Engineer: The binder covers a helical face and a neighboring strand on our target, a TonB C-terminal domain-containing protein from Bacteriovoracales.

The target sequence is: MKVLALLLLVSCSTFEKRDQARDLQSQMLRALNEKSPEFANCAKEHNLFKELGNDRVRVVLDLDINSKGQVEKFKIDNQQYPRKFVDCMFSVADLIIFPKLEKDQVVELTQPFIFSK

The starting minibinder, 93 residues long, is: MKLKKIKEYKKNGKIYFFIPVKNQPPDKLESYGLILSKEDGKYKVFKSTSKVKEDEDGEFDQVFKLEDLEFDSEKEAEDYYNKYKKELLEKFQ

Backbone model:
């Protein structure tokens, strides 16, 4: 009985830490997903498919997010995108308020998008 | 989900609607987007979808069906927007 209780405590602690990390990642993904209509509008307004000559375009965003939930850095993976599309994507991402972090730290978030006609 | 994520708002003269599909796993999302706008004297409804999917390169957010509809009048566009929004709410809320 005491050995079983000790094992349960260790398991519960480890499980709670992994659950908290998954919950934070899920909240950040939700914050991005809530802006998907605006990201899609960037592709529409700046003729992403016409300018690249593709009907399926992969775009990878790299964001650095501070403890206040603000985007500090924005990178996009390919220099071939139309400049106005990149500016549009940045304008959308820059206004996202992510969940606040308990520690003063920067979180790196990498999110690929595939835009399809 | 702990928080309701259905949103409707104005930004830069456009009306945006966002609805996530109900009862999704925390790490997978499917959602729908709808924009009502007036551009170059025409009334438009723009429809989009987004899903978290996985392929050989890892997980990604796939934005489907960048559909742009034009209408001759504001009423026609508003009626379509409201009808589609209602359908999304009935299906996914």
């Amino acid at each position: 009985m005491k050995v079983l209780a000790l094992l349960l405590l260790v398991s519960c602690s480890t499980f709670e830490k992994r659950d908290q990390a998954r919950d934070l990642q899920s909240q950040m993904l939700r914050a991005l997903n809530e802006k998907s209509p605006e990201f899609a509008n960037c592709a529409k307004e700046h003729n992403l498919f016409k300018e690249l000559g593709n009907d399926r375009v992969r775009v990878v965003l790299d964001l650095d997010i501070n403890s206040k939930g603000q985007v500090e850095k924005f990178k996009i993976d390919n220099q071939q995108y139309p400049r106005k599309f990149v500016d549009c994507m940045f304008s959308v991402a820059d206004l996202i308020i992510f969940p606040k972090l308990e520690k003063d730290q920067v979180v790196e978030l990498t999110q690929p998008f595939i835009f399809s006609k | 989900m702990k928080l309701k994520k259905i949103k409707e708002y104005k930004k830069n003269g456009k009306i945006y609607f966002f609805i996530p599909v109900k009862n999704q796993p925390p790490d997978k999302l499917e959602s729908y987007g709808l924009i009502l706008s007036k551009e170059d004297g025409k009334y438009k409804v723009f429809k989009s979808t987004s899903k978290v999917k996985e392929d050989e390169d890892g997980e990604f957010d796939q934005v489907f069906k960048l559909e742009d509809l034009e209408f001759d009048s504001e009423k026609e566009a508003e009626d379509y927007y409201n009808k589609y929004k209602k359908e999304l709410l009935e299906k996914f809320q």

Analyst: That surface offers charged and nonpolar side chains, plus a backbone edge that pairs with the binder's fifth strand. All structures and outcomes here are computed, not measured.

Engineer: Round one changes binder Phe46 to Tyr. Its fourth-strand ring rests against target Ala40 and Lys44. What happens?

Analyst: The edit is strongly disfavored by the calculation, and no reliable pose emerges. The added hydroxyl may be costly to bury against that patch.

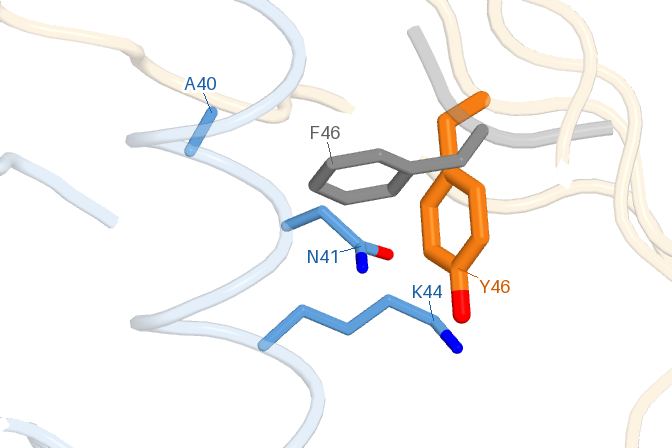
Phe46 to Tyr beside target Ala40 and Lys44, with the old side chain gray, the new one orange and target residues blue. Only one of the repeated predictions is pictured each time, with dashes for its possible hydrogen bonds; some don't hold up in repeat predictions, and the text doesn't count them.

Engineer: Round two combines binder Lys44 to Arg, Phe46 to Met and Asp57 to Glu. The first two sit by target Lys44, while the loop aspartate grazes target Arg58.

Analyst: It comes out behind in the prediction, without a dependable pose. Arginine keeps the like charge and methionine gives up the ring, but their effects cannot be separated.

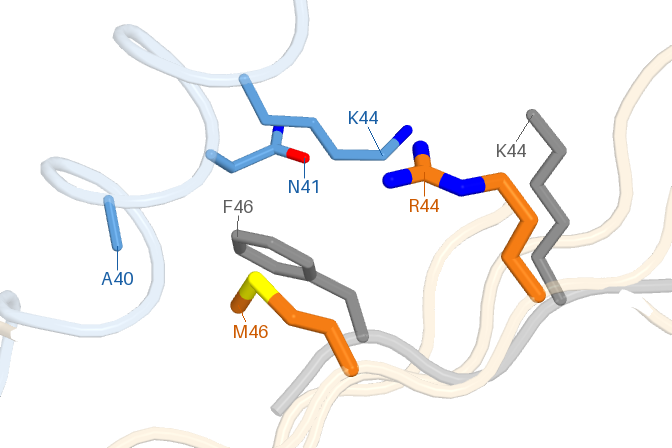
Phe46 to Met and Lys44 to Arg near target Ala40, Asn41 and Lys44.

Engineer: Round three makes Leu29 to Glu and Gln62 to Lys. The loop leucine touches target Leu29, Arg30 and Asn33; the glutamine hydrogen-bonds to target Ser116.

Analyst: The pair is predicted to diminish binding sharply. Placement is uncertain, though putting charge against a target leucine could contribute.

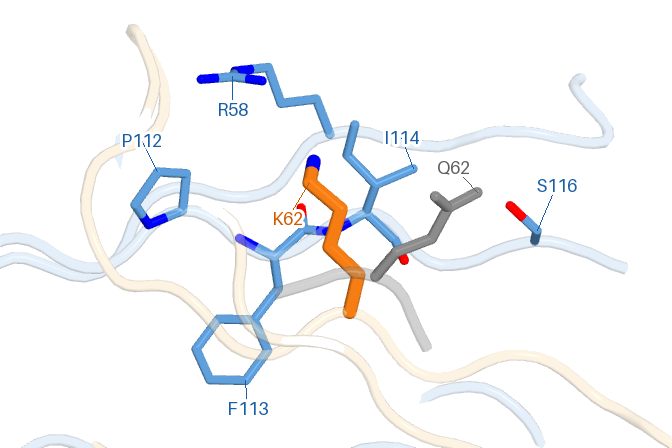
Gln62 to Lys near target Ile114 and Ser116.

Engineer: Round four changes Tyr16 to Trp and Phe18 to Ala. Together these second-strand rings cover target Asn33, Glu34, Pro37 and Glu38.

Analyst: That falls far behind in the prediction, with no trustworthy arrangement. Enlarging one ring while deleting the other may spoil the fit against the helix.

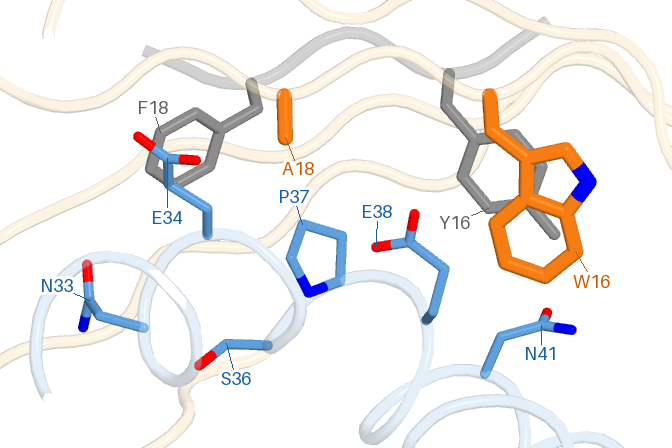
Tyr16 to Trp and Phe18 to Ala near target Glu34, Pro37 and Glu38.

Engineer: Round five pairs Tyr16 to Arg with Val63 to Ala. The tyrosine touches target Pro37 and Glu38; the valine pairs with the target strand and touches target Ala40 and Phe115.

Analyst: They are heavily disfavored by the calculation. The pose is unresolved, but both edits plausibly sacrifice nonpolar packing.

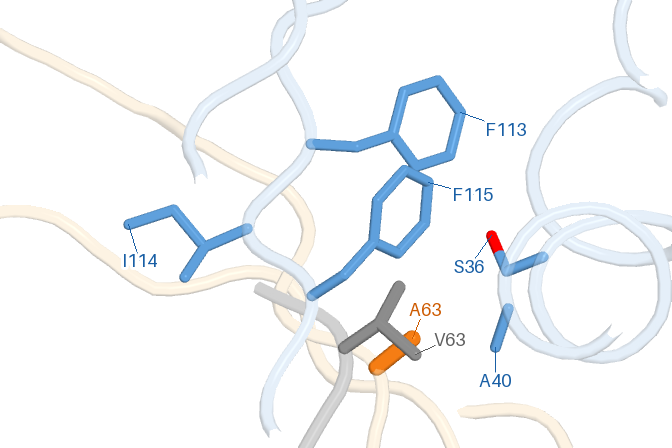
Val63 to Ala near target Ala40 and Phe115.

Engineer: In round six, it is Pro26 to Trp and Ile35 to Glu. The loop proline skims target Ser26 and Arg30, and the isoleucine meets target Asn41.

Analyst: Predicted binding diminishes greatly, and no clear pose remains. Either the bulk or the new charge could be responsible.

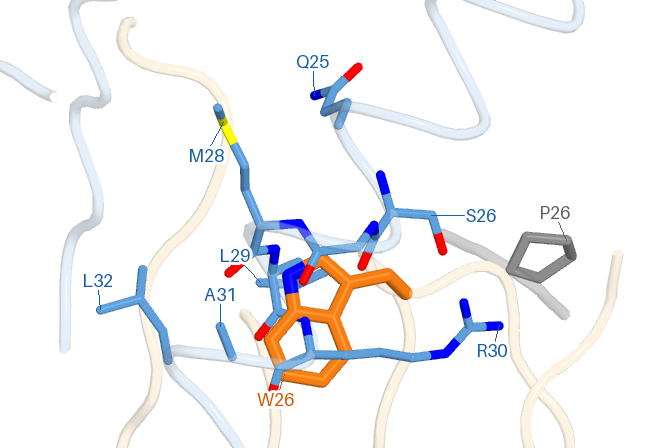
Pro26 to Trp near target Ser26, Leu29 and Arg30.

Engineer: Round seven brings Lys5 to Arg and Asp57 to Ser. The originals only brush target Glu34 and Arg58, respectively.

Analyst: This comes out far behind in the prediction and cannot be placed reliably. Such faint contacts do not explain the loss.

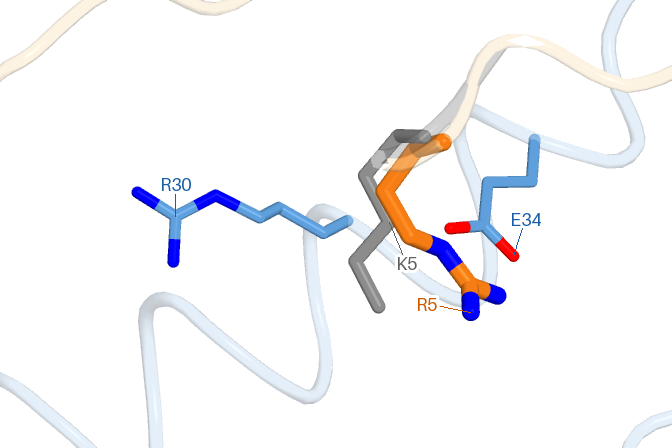
Lys5 to Arg near target Arg30 and Glu34.

Engineer: Round eight changes loop Asp27 to Thr and fifth-strand Leu66 to Asp. Neither consistently touches the target.

Analyst: The pair is disfavored by the calculation, with no settled pose. The contacts offer no explanation, though aspartate generally suits strands poorly.

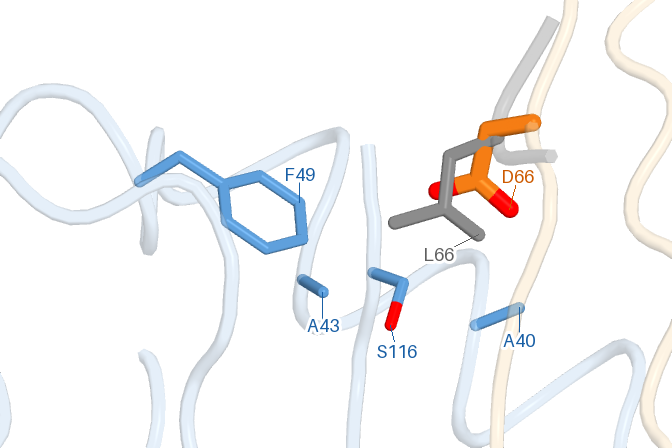
Leu66 to Asp near target Ala40, Ala43 and Phe49.

Engineer: Round nine is Lys14 to Glu. This second-strand lysine hydrogen-bonds to target Asn41 and forms a salt bridge with target Glu45.

Analyst: It is predicted to diminish binding markedly. No pose is dependable, but replacing attraction to that glutamate with repulsion is a likely cause.

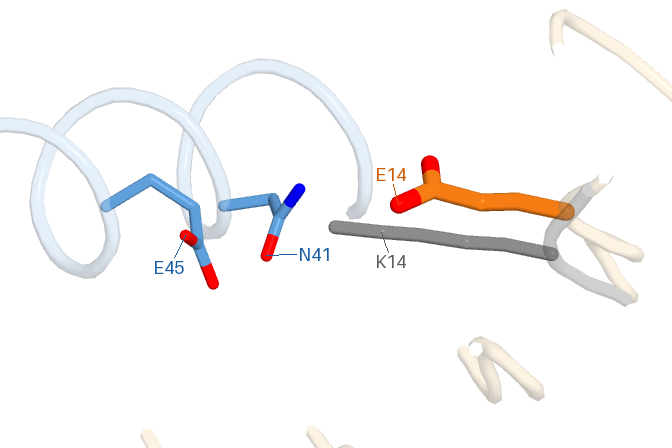
Lys14 to Glu near target Asn41 and Glu45.

Engineer: Round ten joins Lys11 to Ala with Asp57 to Glu. The first-strand lysine makes a salt bridge with target Glu38; the aspartate grazes target Arg58.

Analyst: The variant comes out behind in the prediction, its placement unclear. Losing the bridge might matter, but neither edit is isolated.

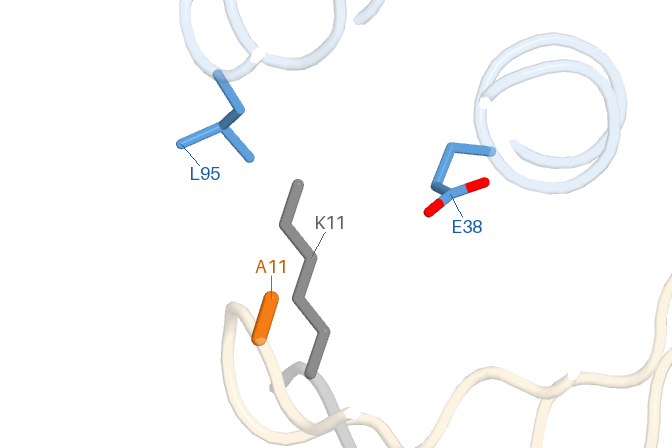
Lys11 to Ala near target Glu38 and Leu95.

Engineer: What about round eleven, Ser50 to Gly? That fourth-strand serine hydrogen-bonds to target Asn33.

Analyst: It is strongly disfavored by the calculation, leaving no convincing pose. Glycine removes the hydroxyl and may loosen the strand. The starting design is still the current lead.

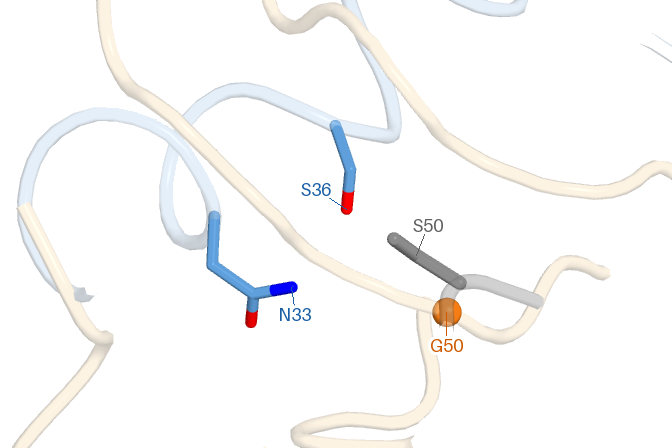
Ser50 to Gly near target Asn33 and Ser36.

Engineer: Round twelve combines Lys11 to Ala, opposite target Glu38, with Asp61 to Ile. The aspartate touches target Phe113, and its backbone bonds to target Pro112 and Ile114.

Analyst: This comes out ahead in the prediction and becomes the current lead. Binder Ala11 has no consistent contact, while Ile61 keeps the backbone bonds and nestles among target Leu29, Leu32, Asn33, Gln111 and Phe113. A branched hydrocarbon probably suits that largely nonpolar groove better than a charge, although it is not tested alone.

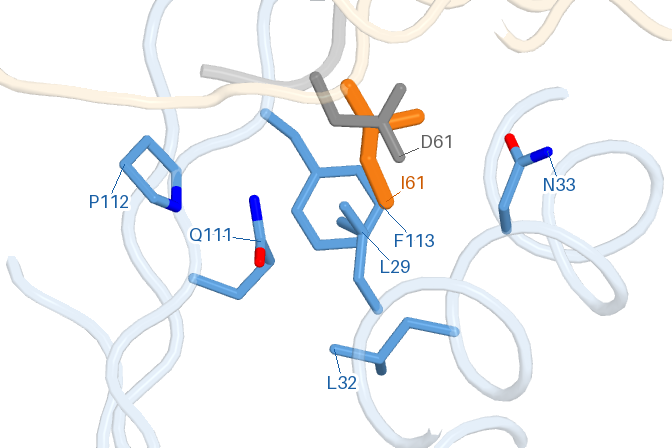
Asp61 to Ile near target Leu29, Leu32 and Phe113.

Engineer: Round thirteen tries Pro26 to Leu. In the current lead, that proline has no lasting target contact.

Analyst: The prediction is essentially level, so the edit is not kept. Leucine reaches target Ser26, but binder Glu59 loses a backbone hydrogen bond to target Gln111, perhaps offsetting the gain.

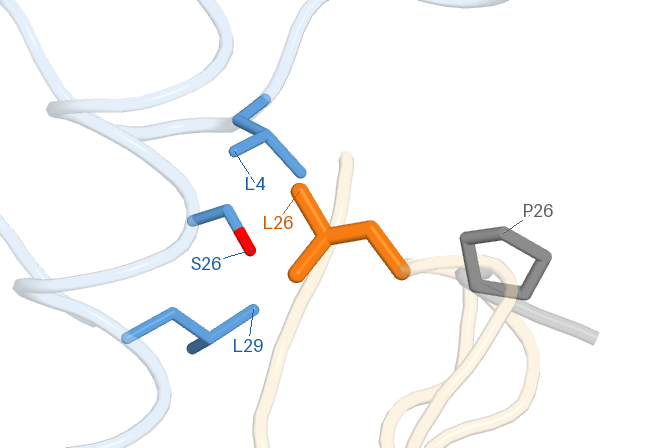
Pro26 to Leu near target Ser26 and Leu29.

Engineer: Round fourteen combines Pro20 to Ile, Pro26 to Leu and Gln62 to Asn. Neither proline holds a contact; the glutamine touches target Ile114 and hydrogen-bonds to target Ser116.

Analyst: The trio is favored by the calculation, and all three carry forward. Binder Ile20 meets target Asn33 and Glu34, binder Asn62 keeps the hydrogen bond, and the leucine finds no steady partner. Replacing proline at position 20 may improve both strand geometry and packing, but the credit belongs to the set.

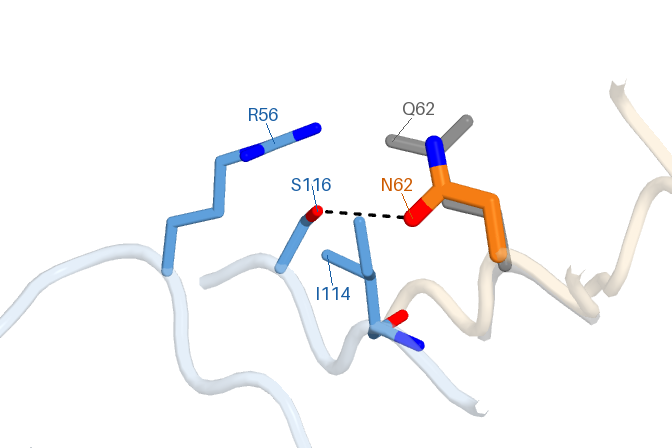
Gln62 to Asn near target Ile114 and Ser116.

Engineer: Round fifteen is Phe46 to Asp. The ring now lies against target Ala40, Asn41 and Lys44.

Analyst: It is predicted to diminish binding, so phenylalanine stays. Aspartate gains a salt bridge with target Lys44 but loses the other two contacts. Taken with the tyrosine result, this suggests a preference for nonpolar coverage.

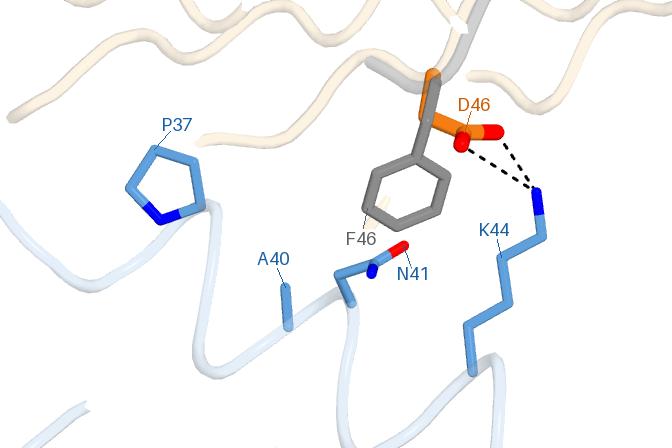
Phe46 to Asp near target Ala40, Asn41 and Lys44.

Engineer: Round sixteen makes Ala11 to Lys and Phe18 to Tyr. The alanine lacks a regular partner, and the ring touches target Glu34.

Analyst: Together they are predicted to boost binding, and both enter the current lead. Lysine restores the salt bridge with target Glu38, and tyrosine spans target Glu34 and Pro37. Either could help, despite binder Asp68 losing its bridge to target Lys44.

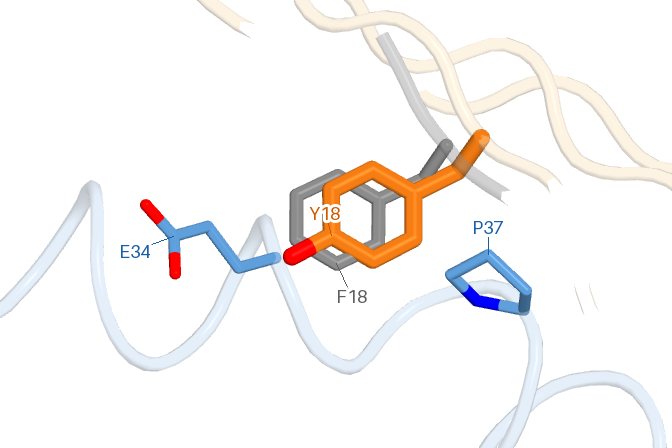
Phe18 to Tyr near target Glu34 and Pro37.

Engineer: Round seventeen changes Glu59 to Lys. That fifth-strand glutamate only brushes target Leu29, Gln111 and Pro112.

Analyst: The edit is favored by the calculation and kept. Lysine lies against target Pro112, and the pose shifts. Binder Lys22 replaces binder Lys5 in bridging to target Glu34, and binder Gln24 gains a backbone hydrogen bond to target Arg30. The benefit may come from this rearrangement, since the new lysine forms no salt bridge.

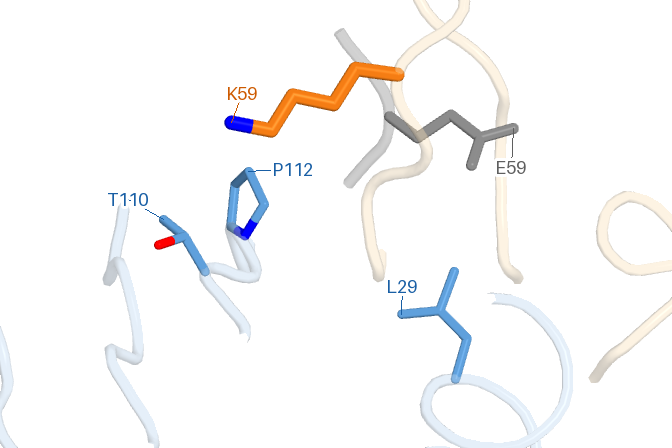
Glu59 to Lys near target Leu29, Thr110 and Pro112.

Engineer: Which design is best overall?

Analyst: That one, which comes out far ahead of the start in the prediction. It carries Phe18 to Tyr, Pro20 to Ile, Pro26 to Leu, Glu59 to Lys, Asp61 to Ile and Gln62 to Asn.

Its sequence is: MKLKKIKEYKKNGKIYFYIIVKNQPLDKLESYGLILSKEDGKYKVFKSTSKVKEDEDGKFINVFKLEDLEFDSEKEAEDYYNKYKKELLEKFQ

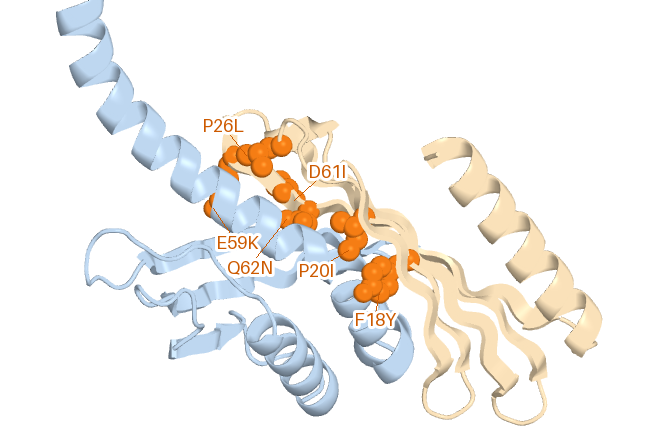
The final complex, with the target pale blue, the binder pale orange and side chains that differ from the start as orange spheres.

Engineer: So what does this target want from a binder?

Analyst: The predictions favor a paired strand flanked by nonpolar side chains. In the confidently modelled final pose, the pairing has shifted: binder Asn62, Phe64 and Leu66 supply the backbone bonds along target Pro112, Ile114 and Ser116. Binder Phe64 fills the space by target Phe39, Phe113 and Phe115, binder Leu66 reaches target Phe49, and binder Ile61 now rests on target Pro112 and Ile114.

On the helical face, they favor binder Tyr18 and Ile20 over target Pro37, binder Leu26 and Leu29 against target Arg30, and binder Phe46 over target Ala40. Opposite charges complete the surface, with binder Lys22 meeting target Glu34 and binder Glu39 meeting target Lys44.

The single edits argue against polar replacements for binder Phe46 and, at least in the starting pose, against an acid at binder position 14 or glycine at 50. A new salt bridge need not repay lost packing.